Researcher: How does a binder grip a patch made largely of loops, with a tyrosine ring, two prolines and backbone polar groups set among charged side chains? That is the problem on this MCM winged-helix domain-containing protein from a Candidatus Bathyarchaeota archaeon.

The target sequence is: MKKSLEQVGIDLASGKFDIDILMTGKPKSVRDKLQVLISIIVEAEKTVGMIREGALYERLETEYDIQKMEASNLLNQLIKDGMIYSPRPGYFKKT

The starting 86-residue minibinder is: SAAVRSILRDARELVRDKEYKYAAQAVAAILKMPRLSPEDIQDILDFIGKLSEEQIQRILDTMRKGHGDEEAYRKFKYLVEVKREQ

This is the structural model for those sequences.
Amino acid sequence: MKKSLEQVGIDLASGKFDIDILMTGKPKSVRDKLQVLISIIVEAEKTVGMIREGALYERLETEYDIQKMEASNLLNQLIKDGMIYSPRPGYFKKT
Amino acid sequence: SAAVRSILRDARELVRDKEYKYAAQAVAAILKMPRLSPEDIQDILDFIGKLSEEQIQRILDTMRKGHGDEEAYRKFKYLVEVKREQ
């Protein structure tokens, strides 16, 4: 469900998303894991420009306990849905 | 939109570098957006107009191979035909 404009503004201003597991916890559901993945990609765009695939996998495994096989499947789902793409081989960016 | 133009710029560089897998992904991402304005459609048609027939065919083949992206394939093929009628 889409959030109200006030809630969206709060999320943007704080950088703290309503996904409480993104910065502090380990996601359990596929939906939560996809949101973590998108958030990491978006965060990287703001800091380094775009995230390298290997760095993404390492972070998902070490910080969120998401193994490479599952991370790959989640990435493929985001690509299939048109939520991310690769502007260069081995990198990801949010559409 | 700015997003469409940015993705198309990336797609053109990928085609230039013969990275058709990733070019097809970028184009597919645009085609799956919930709303494309007439300006966005024209930008896509302009992108297609700068491709050779070989480049167009490689993108189409990429979209369809294996468990490819049938939605993107149909939409891109349609826009290629629209461009050819211009």
């Amino acid at each position: 469900m889409k959030k109200s404009l006030e809630q969206v503004g709060i999320d943007l201003a704080s950088g703290k998303f309503d996904i409480d597991i993104l910065m502090t916890g380990k996601p359990k559901s596929v939906r939560d894991k996809l949101q973590v993945l998108i958030s990491i990609i978006v965060e990287a765009e703001k800091t380094v420009g775009m995230i390298r695939e290997g760095a993404l996998y390492e972070r998902l495994e070490t910080e969120y306990d998401i193994q490479k096989m599952e991370a790959s499947n989640l990435l493929n789902q985001l690509i299939k849905d048109g939520m991310i793409y690769s502007p260069r081989p081995g990198y990801f960016k949010k559409t | 939109s700015a997003a469409v133009r940015s993705i198309l710029r990336d797609a053109r560089e990928l085609v230039r570098d013969k990275e058709y897998k990733y070019a097809a992904q970028a184009v597919a991402a645009i085609l799956k957006m919930p709303r494309l304005s007439p300006e966005d459609i024209q930008d896509i048609l302009d992108f297609i107009g700068k491709l050779s027939e070989e480049q167009i065919q490689r993108i189409l083949d990429t979209m369809r191979k294996g468990h490819g992206d049938e939605e993107a394939y149909r939409k891109f093929k349609y826009l290629v035909e629209v461009k050819r009628e211009q």

Modeller: Every structure and outcome here is computed, with no measurement behind it. The binder's first two helices cover target Tyr85, Pro87 and their neighbours, with hydrogen bonds to Tyr85 and the backbone of target Lys80. Each mutant is made from the best binder so far, the template, and compared with it.

Researcher: How does Asp10 to Val with Tyr22 to Ile stack up against the start?

Modeller: Far behind in predicted binding. Asp10 hydrogen-bonds to target Tyr85, which valine's side chain cannot do, and Tyr22 lies against target Ser86 and Pro89. The mutant has no reliable placement, so its contacts are unknown.

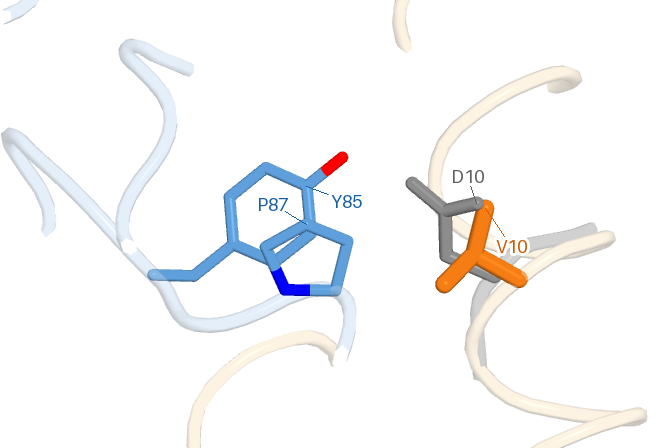
Asp10 to Val is overlaid on the template's pose, with the old side chain gray, the new orange, and target Tyr85 and Pro87 blue. The close-ups each come from a single predicted structure, whose polar contacts are dashed; the text follows the consensus of the predictions, so the two can differ.

Researcher: How would binding shift with Glu19 to Met and Lys32 to Tyr?

Modeller: It is predicted to weaken sharply. Glu19 rests on target Pro89, and Lys32 hydrogen-bonds to the target's Lys80 backbone. A stiff ring may not reproduce lysine's flexible reach, though the new arrangement is uncertain.

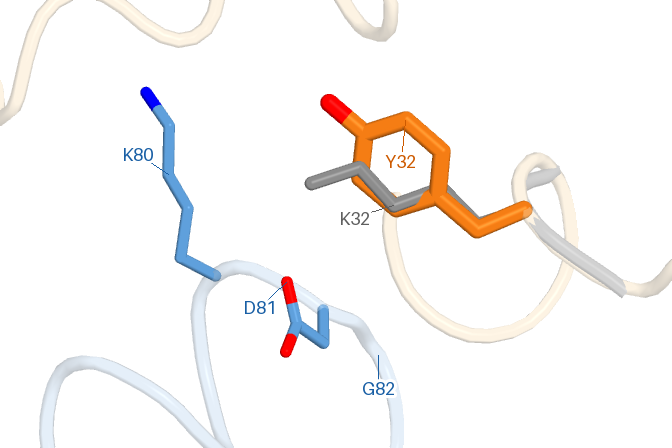
Lys32 to Tyr is overlaid beside target Lys80, Asp81 and Gly82.

Researcher: Are Ile7 to Val, Tyr78 to Lys and Lys83 to Trp together beneficial, detrimental or neutral?

Modeller: Beneficial, by prediction, and this becomes the template. The smaller Val7 keeps target Tyr85 but drops Thr95, and binder Gly68 loses its backbone hydrogen bond to target Lys80. Positions 78 and 83, in helix 5, make no lasting target contact before or after. The contacts don't explain the gain.

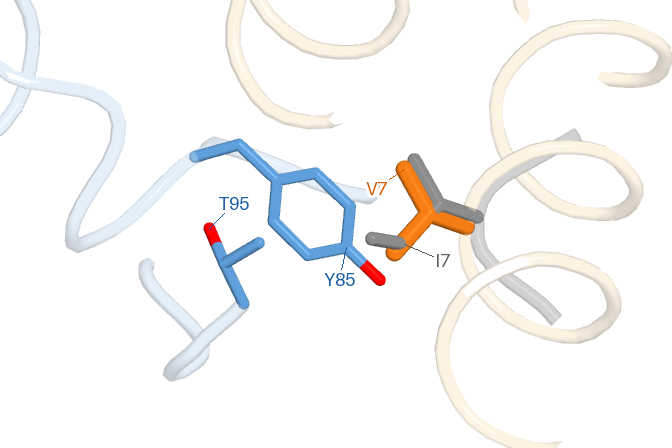
Ile7 to Val appears with target Tyr85 and Thr95.

Researcher: Is binding better after Lys32 to Met and His67 to Leu?

Modeller: No, it is predicted to be much worse. Met32 loses the backbone hydrogen bond and only grazes target Lys80 and Asp81. In helix 4, Leu67 gives up histidine's faint contact with that lysine. Methionine has similar length to lysine but no amine, which suggests the polar tip matters.

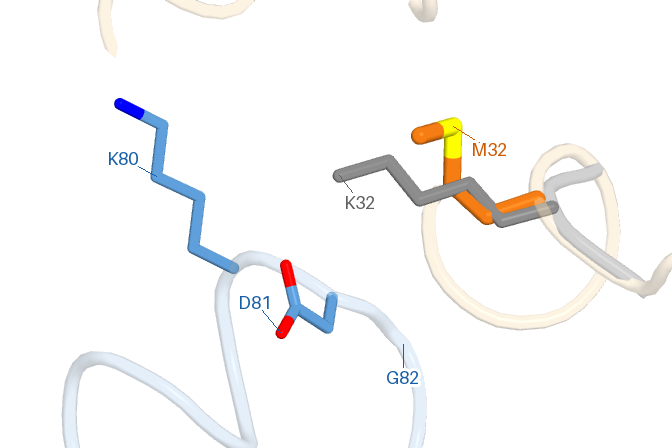
Lys32 to Met appears with target Lys80, Asp81 and Gly82.

Researcher: In which direction do Leu14 to Val, Tyr22 to Val and Met33 to Gln push binding?

Modeller: Steeply downward in the prediction, with no dependable pose. In the template, Leu14 covers target Pro87, Tyr22 meets target Ser86 and Pro89, and loop residue Met33 brushes target Thr95. The valines may be too short to reach the prolines.

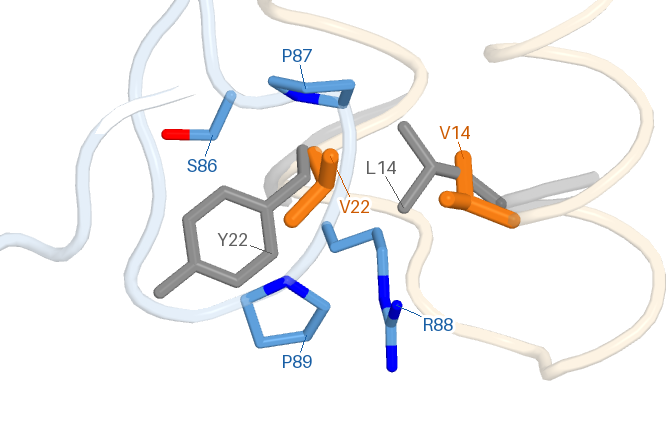
Leu14 to Val and Tyr22 to Val are overlaid near target Ser86 through Pro89.

Researcher: How does Ala26 to Trp with Lys32 to His compare with the template?

Modeller: It is predicted to fall far behind, and cannot be placed with confidence. Ala26, in helix 2, sits against target Tyr85, where tryptophan may not fit. Histidine may also fall short of the target's Lys80 backbone.

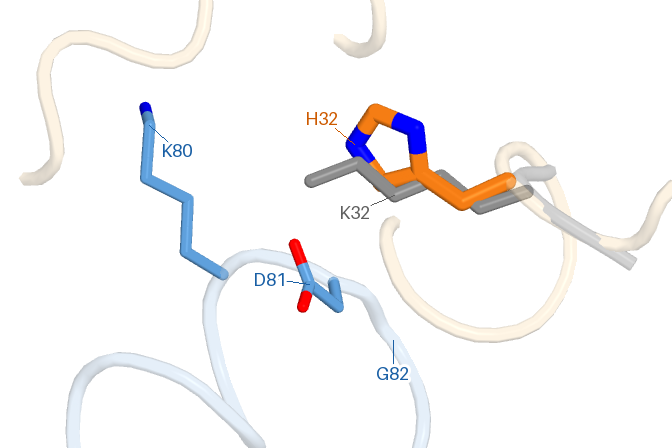
Lys32 to His is overlaid beside target Lys80, Asp81 and Gly82.

Researcher: What happens to binding with Ala26 to Leu and Ala29 to Pro?

Modeller: It is expected to weaken greatly. These alanines lie against target Tyr85, Gly82 and Thr95. No clear pose emerges, but leucine could crowd the tyrosine, while proline, lacking a backbone amide hydrogen, could distort helix 2.

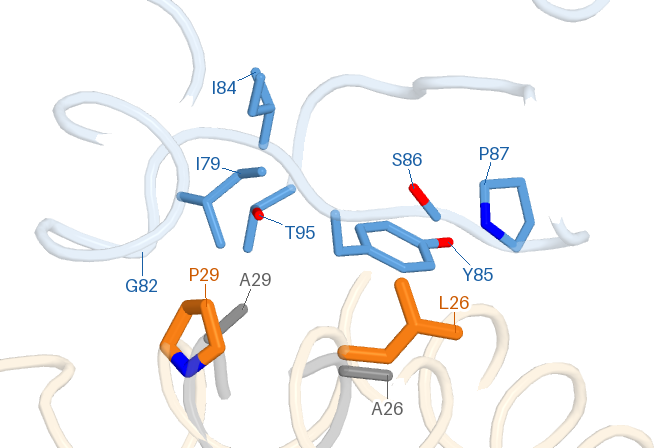
Ala26 to Leu and Ala29 to Pro are overlaid near target Gly82, Tyr85 and Thr95.

Researcher: Which label fits Leu14 to Ala with Tyr22 to Arg?

Modeller: Strongly detrimental, as modelled, with the docking uncertain. Alanine probably uncovers target Pro87, and arginine puts a flexible, charged chain where a ring meets target Pro89.

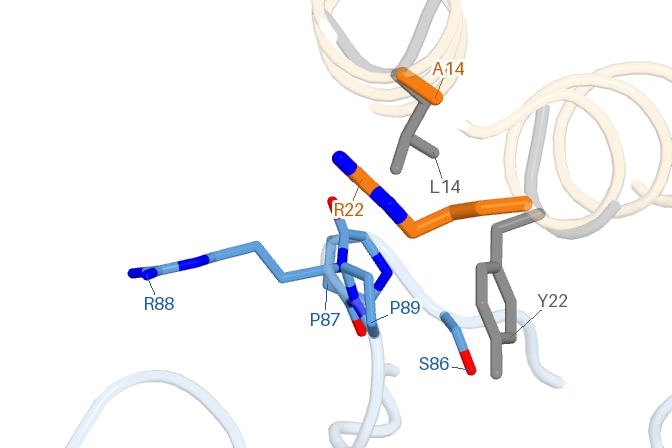
Leu14 to Ala and Tyr22 to Arg are overlaid near target Ser86 through Pro89.

Researcher: Do Val7 to Pro and Glu19 to Gly improve binding, or not?

Modeller: No, predicted binding is far worse, without a trustworthy pose. Proline may disturb helix 1 where Val7 meets target Tyr85, and glycine removes the loop side chain beside target Pro89.

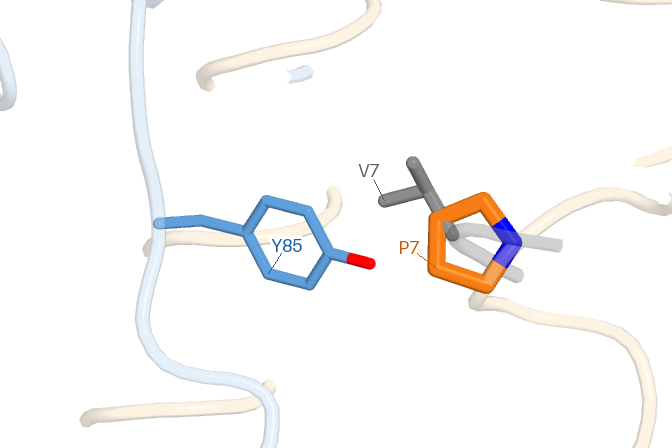
Val7 to Pro is overlaid beside target Tyr85.

Researcher: Which way do Val7 to Phe and Leu14 to Thr move binding?

Modeller: Far downward, as computed. The new contacts are unresolved, but phenylalanine may be too bulky beside target Tyr85, and threonine offers target Pro87 less nonpolar surface than leucine.

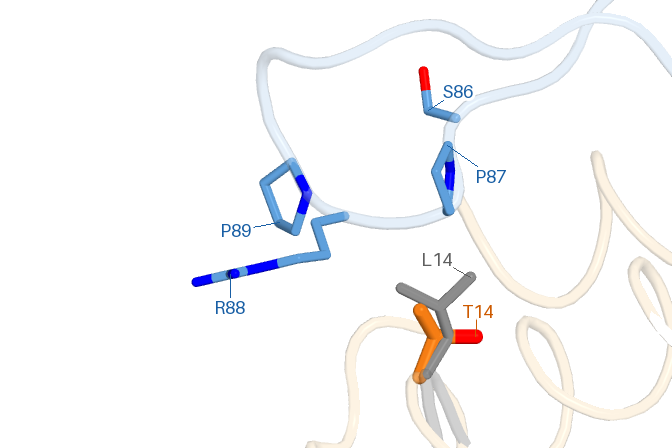
Leu14 to Thr is overlaid near target Ser86 through Pro89.

Researcher: Where does Leu14 to Phe with Glu19 to Ile stand against the template?

Modeller: Far behind it in the prediction, with no settled placement. The original residues touch target Pro87 and Pro89 respectively. Both replacements are hydrophobic, so greasiness alone seems insufficient, and shape probably counts.

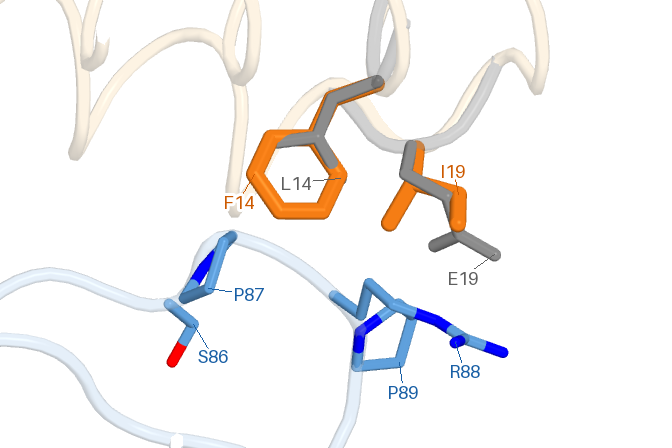
Leu14 to Phe and Glu19 to Ile are overlaid near target Ser86 through Pro89.

Researcher: How would binding respond to Lys65 to Tyr and Ala72 to Gln?

Modeller: It is predicted to strengthen, making this the new template. Neither position, in helices 4 and 5 respectively, steadily touches the target before or after. Binder Lys32 gains packing against target Gly82, so the effect may be indirect, and neither substitution can be credited alone.

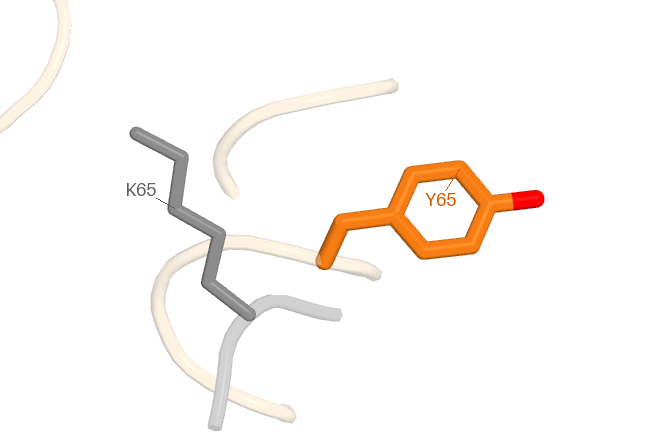
Lys65 to Tyr appears with no target residue near enough to draw.

Researcher: How would you classify Leu14 to Met, Ala29 to Asp and Lys32 to Asn?

Modeller: As highly detrimental to predicted binding, leaving the pose in doubt. Aspartate may bury a charge against target Gly82, and asparagine may not reach the target's Lys80 backbone. Methionine also changes the shape presented to target Pro87.

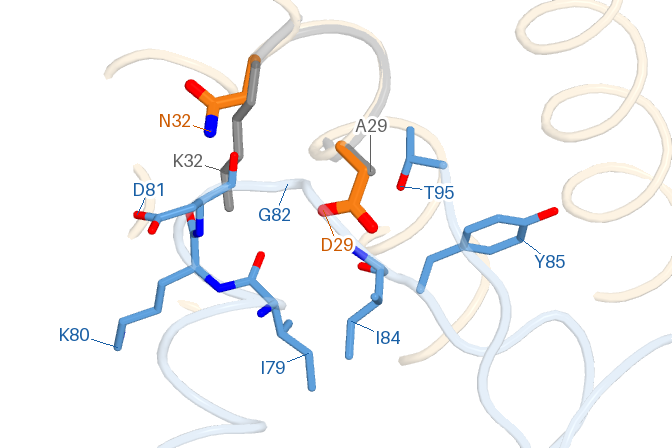
Lys32 to Asn and Ala29 to Asp are overlaid near target Lys80, Asp81 and Gly82.

Researcher: Is binding better with Asp10 to Arg and Ala26 to Asp?

Modeller: No, it is computed to be much worse. Both positions contact target Tyr85 in the template. Without a reliable pose, I can only infer that arginine disrupts the hydrogen bond or that aspartate sits poorly against the ring.

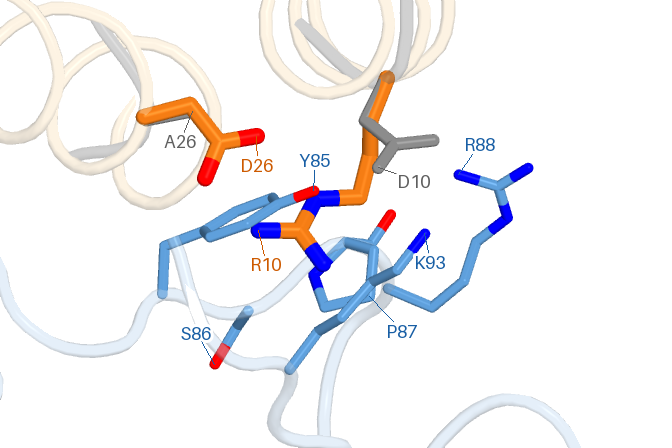
Asp10 to Arg and Ala26 to Asp are overlaid near target Tyr85, Pro87 and Arg88.

Researcher: Where do Val7 to Phe, Tyr22 to Arg and Lys32 to Glu push binding?

Modeller: Sharply downward, by prediction, with no convincing placement. The first two recur from other mutants, at contacts with target Tyr85 and Pro89. Glutamate cannot donate lysine's hydrogen bond and may repel target Asp81.

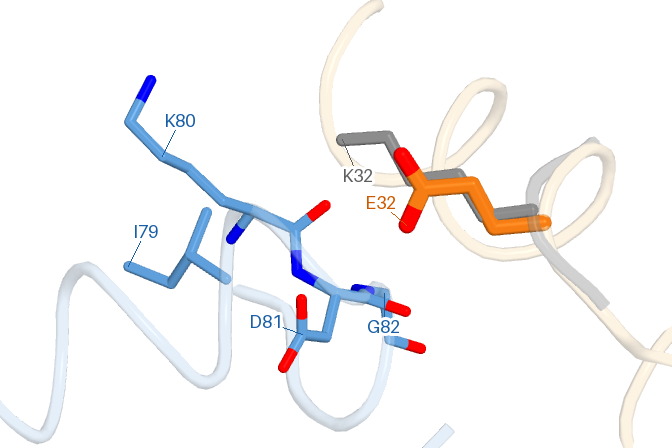
Lys32 to Glu is overlaid beside target Ile79 through Gly82.

Researcher: How does Val7 to Leu with Lys32 to Arg measure up?

Modeller: Far behind the template, as modelled. Val7 touches target Tyr85 and, in this template, Thr95, while Lys32 lies along target Lys80 through Gly82. The mutant's contacts are uncertain, but both substitutions preserve chemical character, suggesting that geometry matters at one position or both.

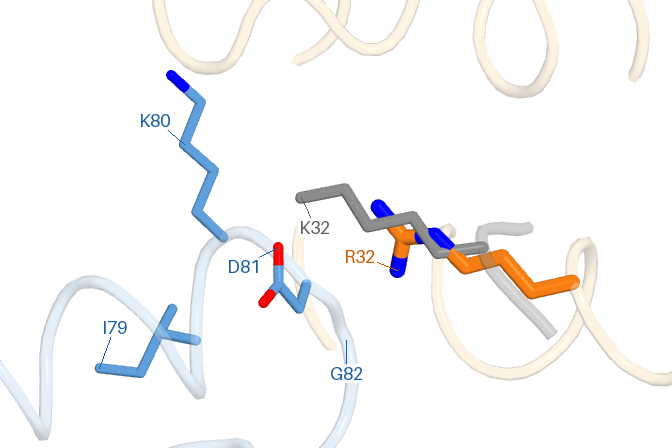
Lys32 to Arg appears with target Ile79 through Gly82.

Researcher: How would binding change with Leu14 to Phe and Tyr22 to Phe?

Modeller: It is expected to weaken greatly, and no pose is secure. Phe14 may crowd target Pro87. Phe22 keeps the ring that meets target Ser86 and Pro89 but lacks the hydroxyl, whose role the contacts don't reveal.

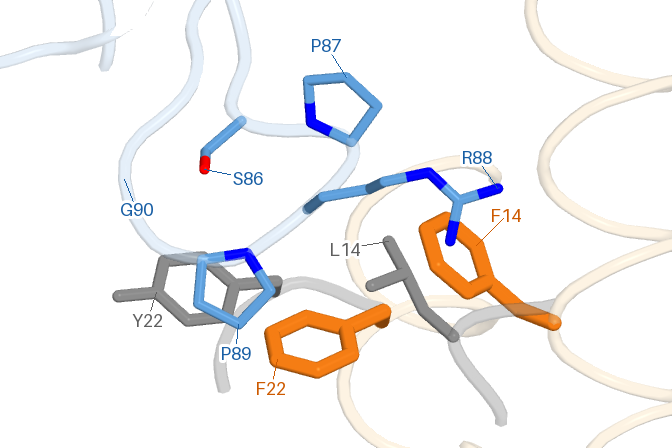
Leu14 to Phe and Tyr22 to Phe appear with target Ser86 through Gly90.

Researcher: Is Asp10 to Lys with Tyr22 to His beneficial, detrimental or neutral?

Modeller: Severely detrimental in the prediction, with the complex ill defined. Lysine reverses the charge of target Tyr85's hydrogen-bond partner, near target Arg88 and Lys93, which may repel it. Histidine offers target Pro89 a smaller, more polar ring.

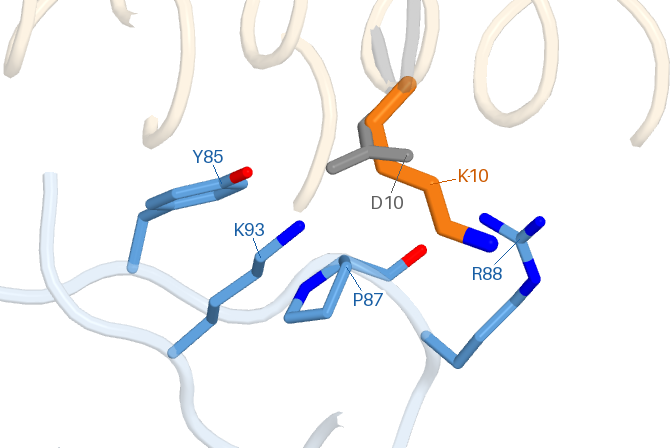
Asp10 to Lys is overlaid near target Tyr85, Pro87, Arg88 and Lys93.

Researcher: Is binding better after Asp10 to Asn and Glu19 to Val?

Modeller: No, it is predicted to be far worse, with no firm placement. Asparagine could in principle still hydrogen-bond to target Tyr85, and valine could touch target Pro89. Both remove negative charge near a basic stretch of the target, which may be the cost.

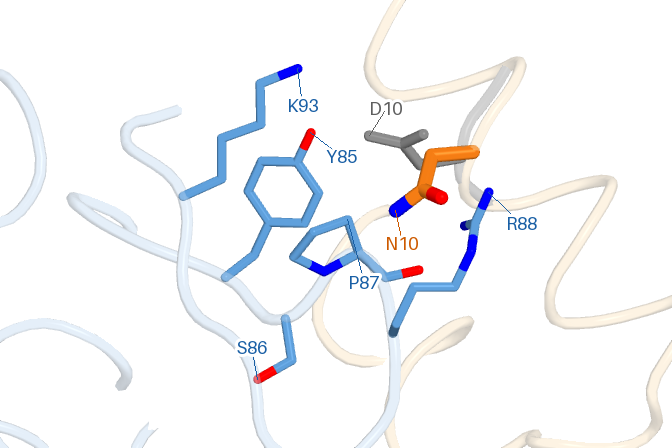
Asp10 to Asn is overlaid near target Tyr85, Arg88 and Lys93.

Researcher: Which design is best overall?

Modeller: The one carrying Ile7 to Val, Lys65 to Tyr, Ala72 to Gln, Tyr78 to Lys and Lys83 to Trp. It is predicted to bind far better than the start, with a confidently modelled interface.

Its sequence is: SAAVRSVLRDARELVRDKEYKYAAQAVAAILKMPRLSPEDIQDILDFIGKLSEEQIQRILDTMRYGHGDEEQYRKFKKLVEVWREQ

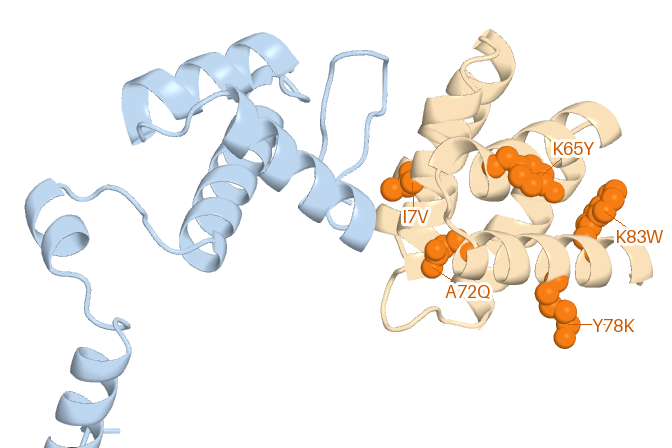
The final complex shows the target in pale blue and the binder in pale orange, with side chains that differ from the start as orange spheres.

Researcher: What does this target want from a binder?

Modeller: The predictions favor surrounding target Tyr85 with a compact hydrophobic Val7, an acidic hydrogen-bonding Asp10 and a small Ala26. They favor aliphatic Leu14 on target Pro87, aromatic Tyr22 and Glu19 on target Pro89, small Ala29 against target Gly82, and Lys32 reaching the target's Lys80 backbone. In the final model, binder Glu13 also forms a salt bridge with target Arg88, Gln25 hydrogen-bonds to the target's Ser86 backbone, and Met33 rests on target Thr95.

They argue against bulk or charge at the two alanines, proline in the contacting helices, losing the acids, and replacing Leu14, Tyr22 or Lys32. Substitutions always come in groups here, so each preference is an inference. Both predicted gains leave the contact face nearly intact and include changes away from it.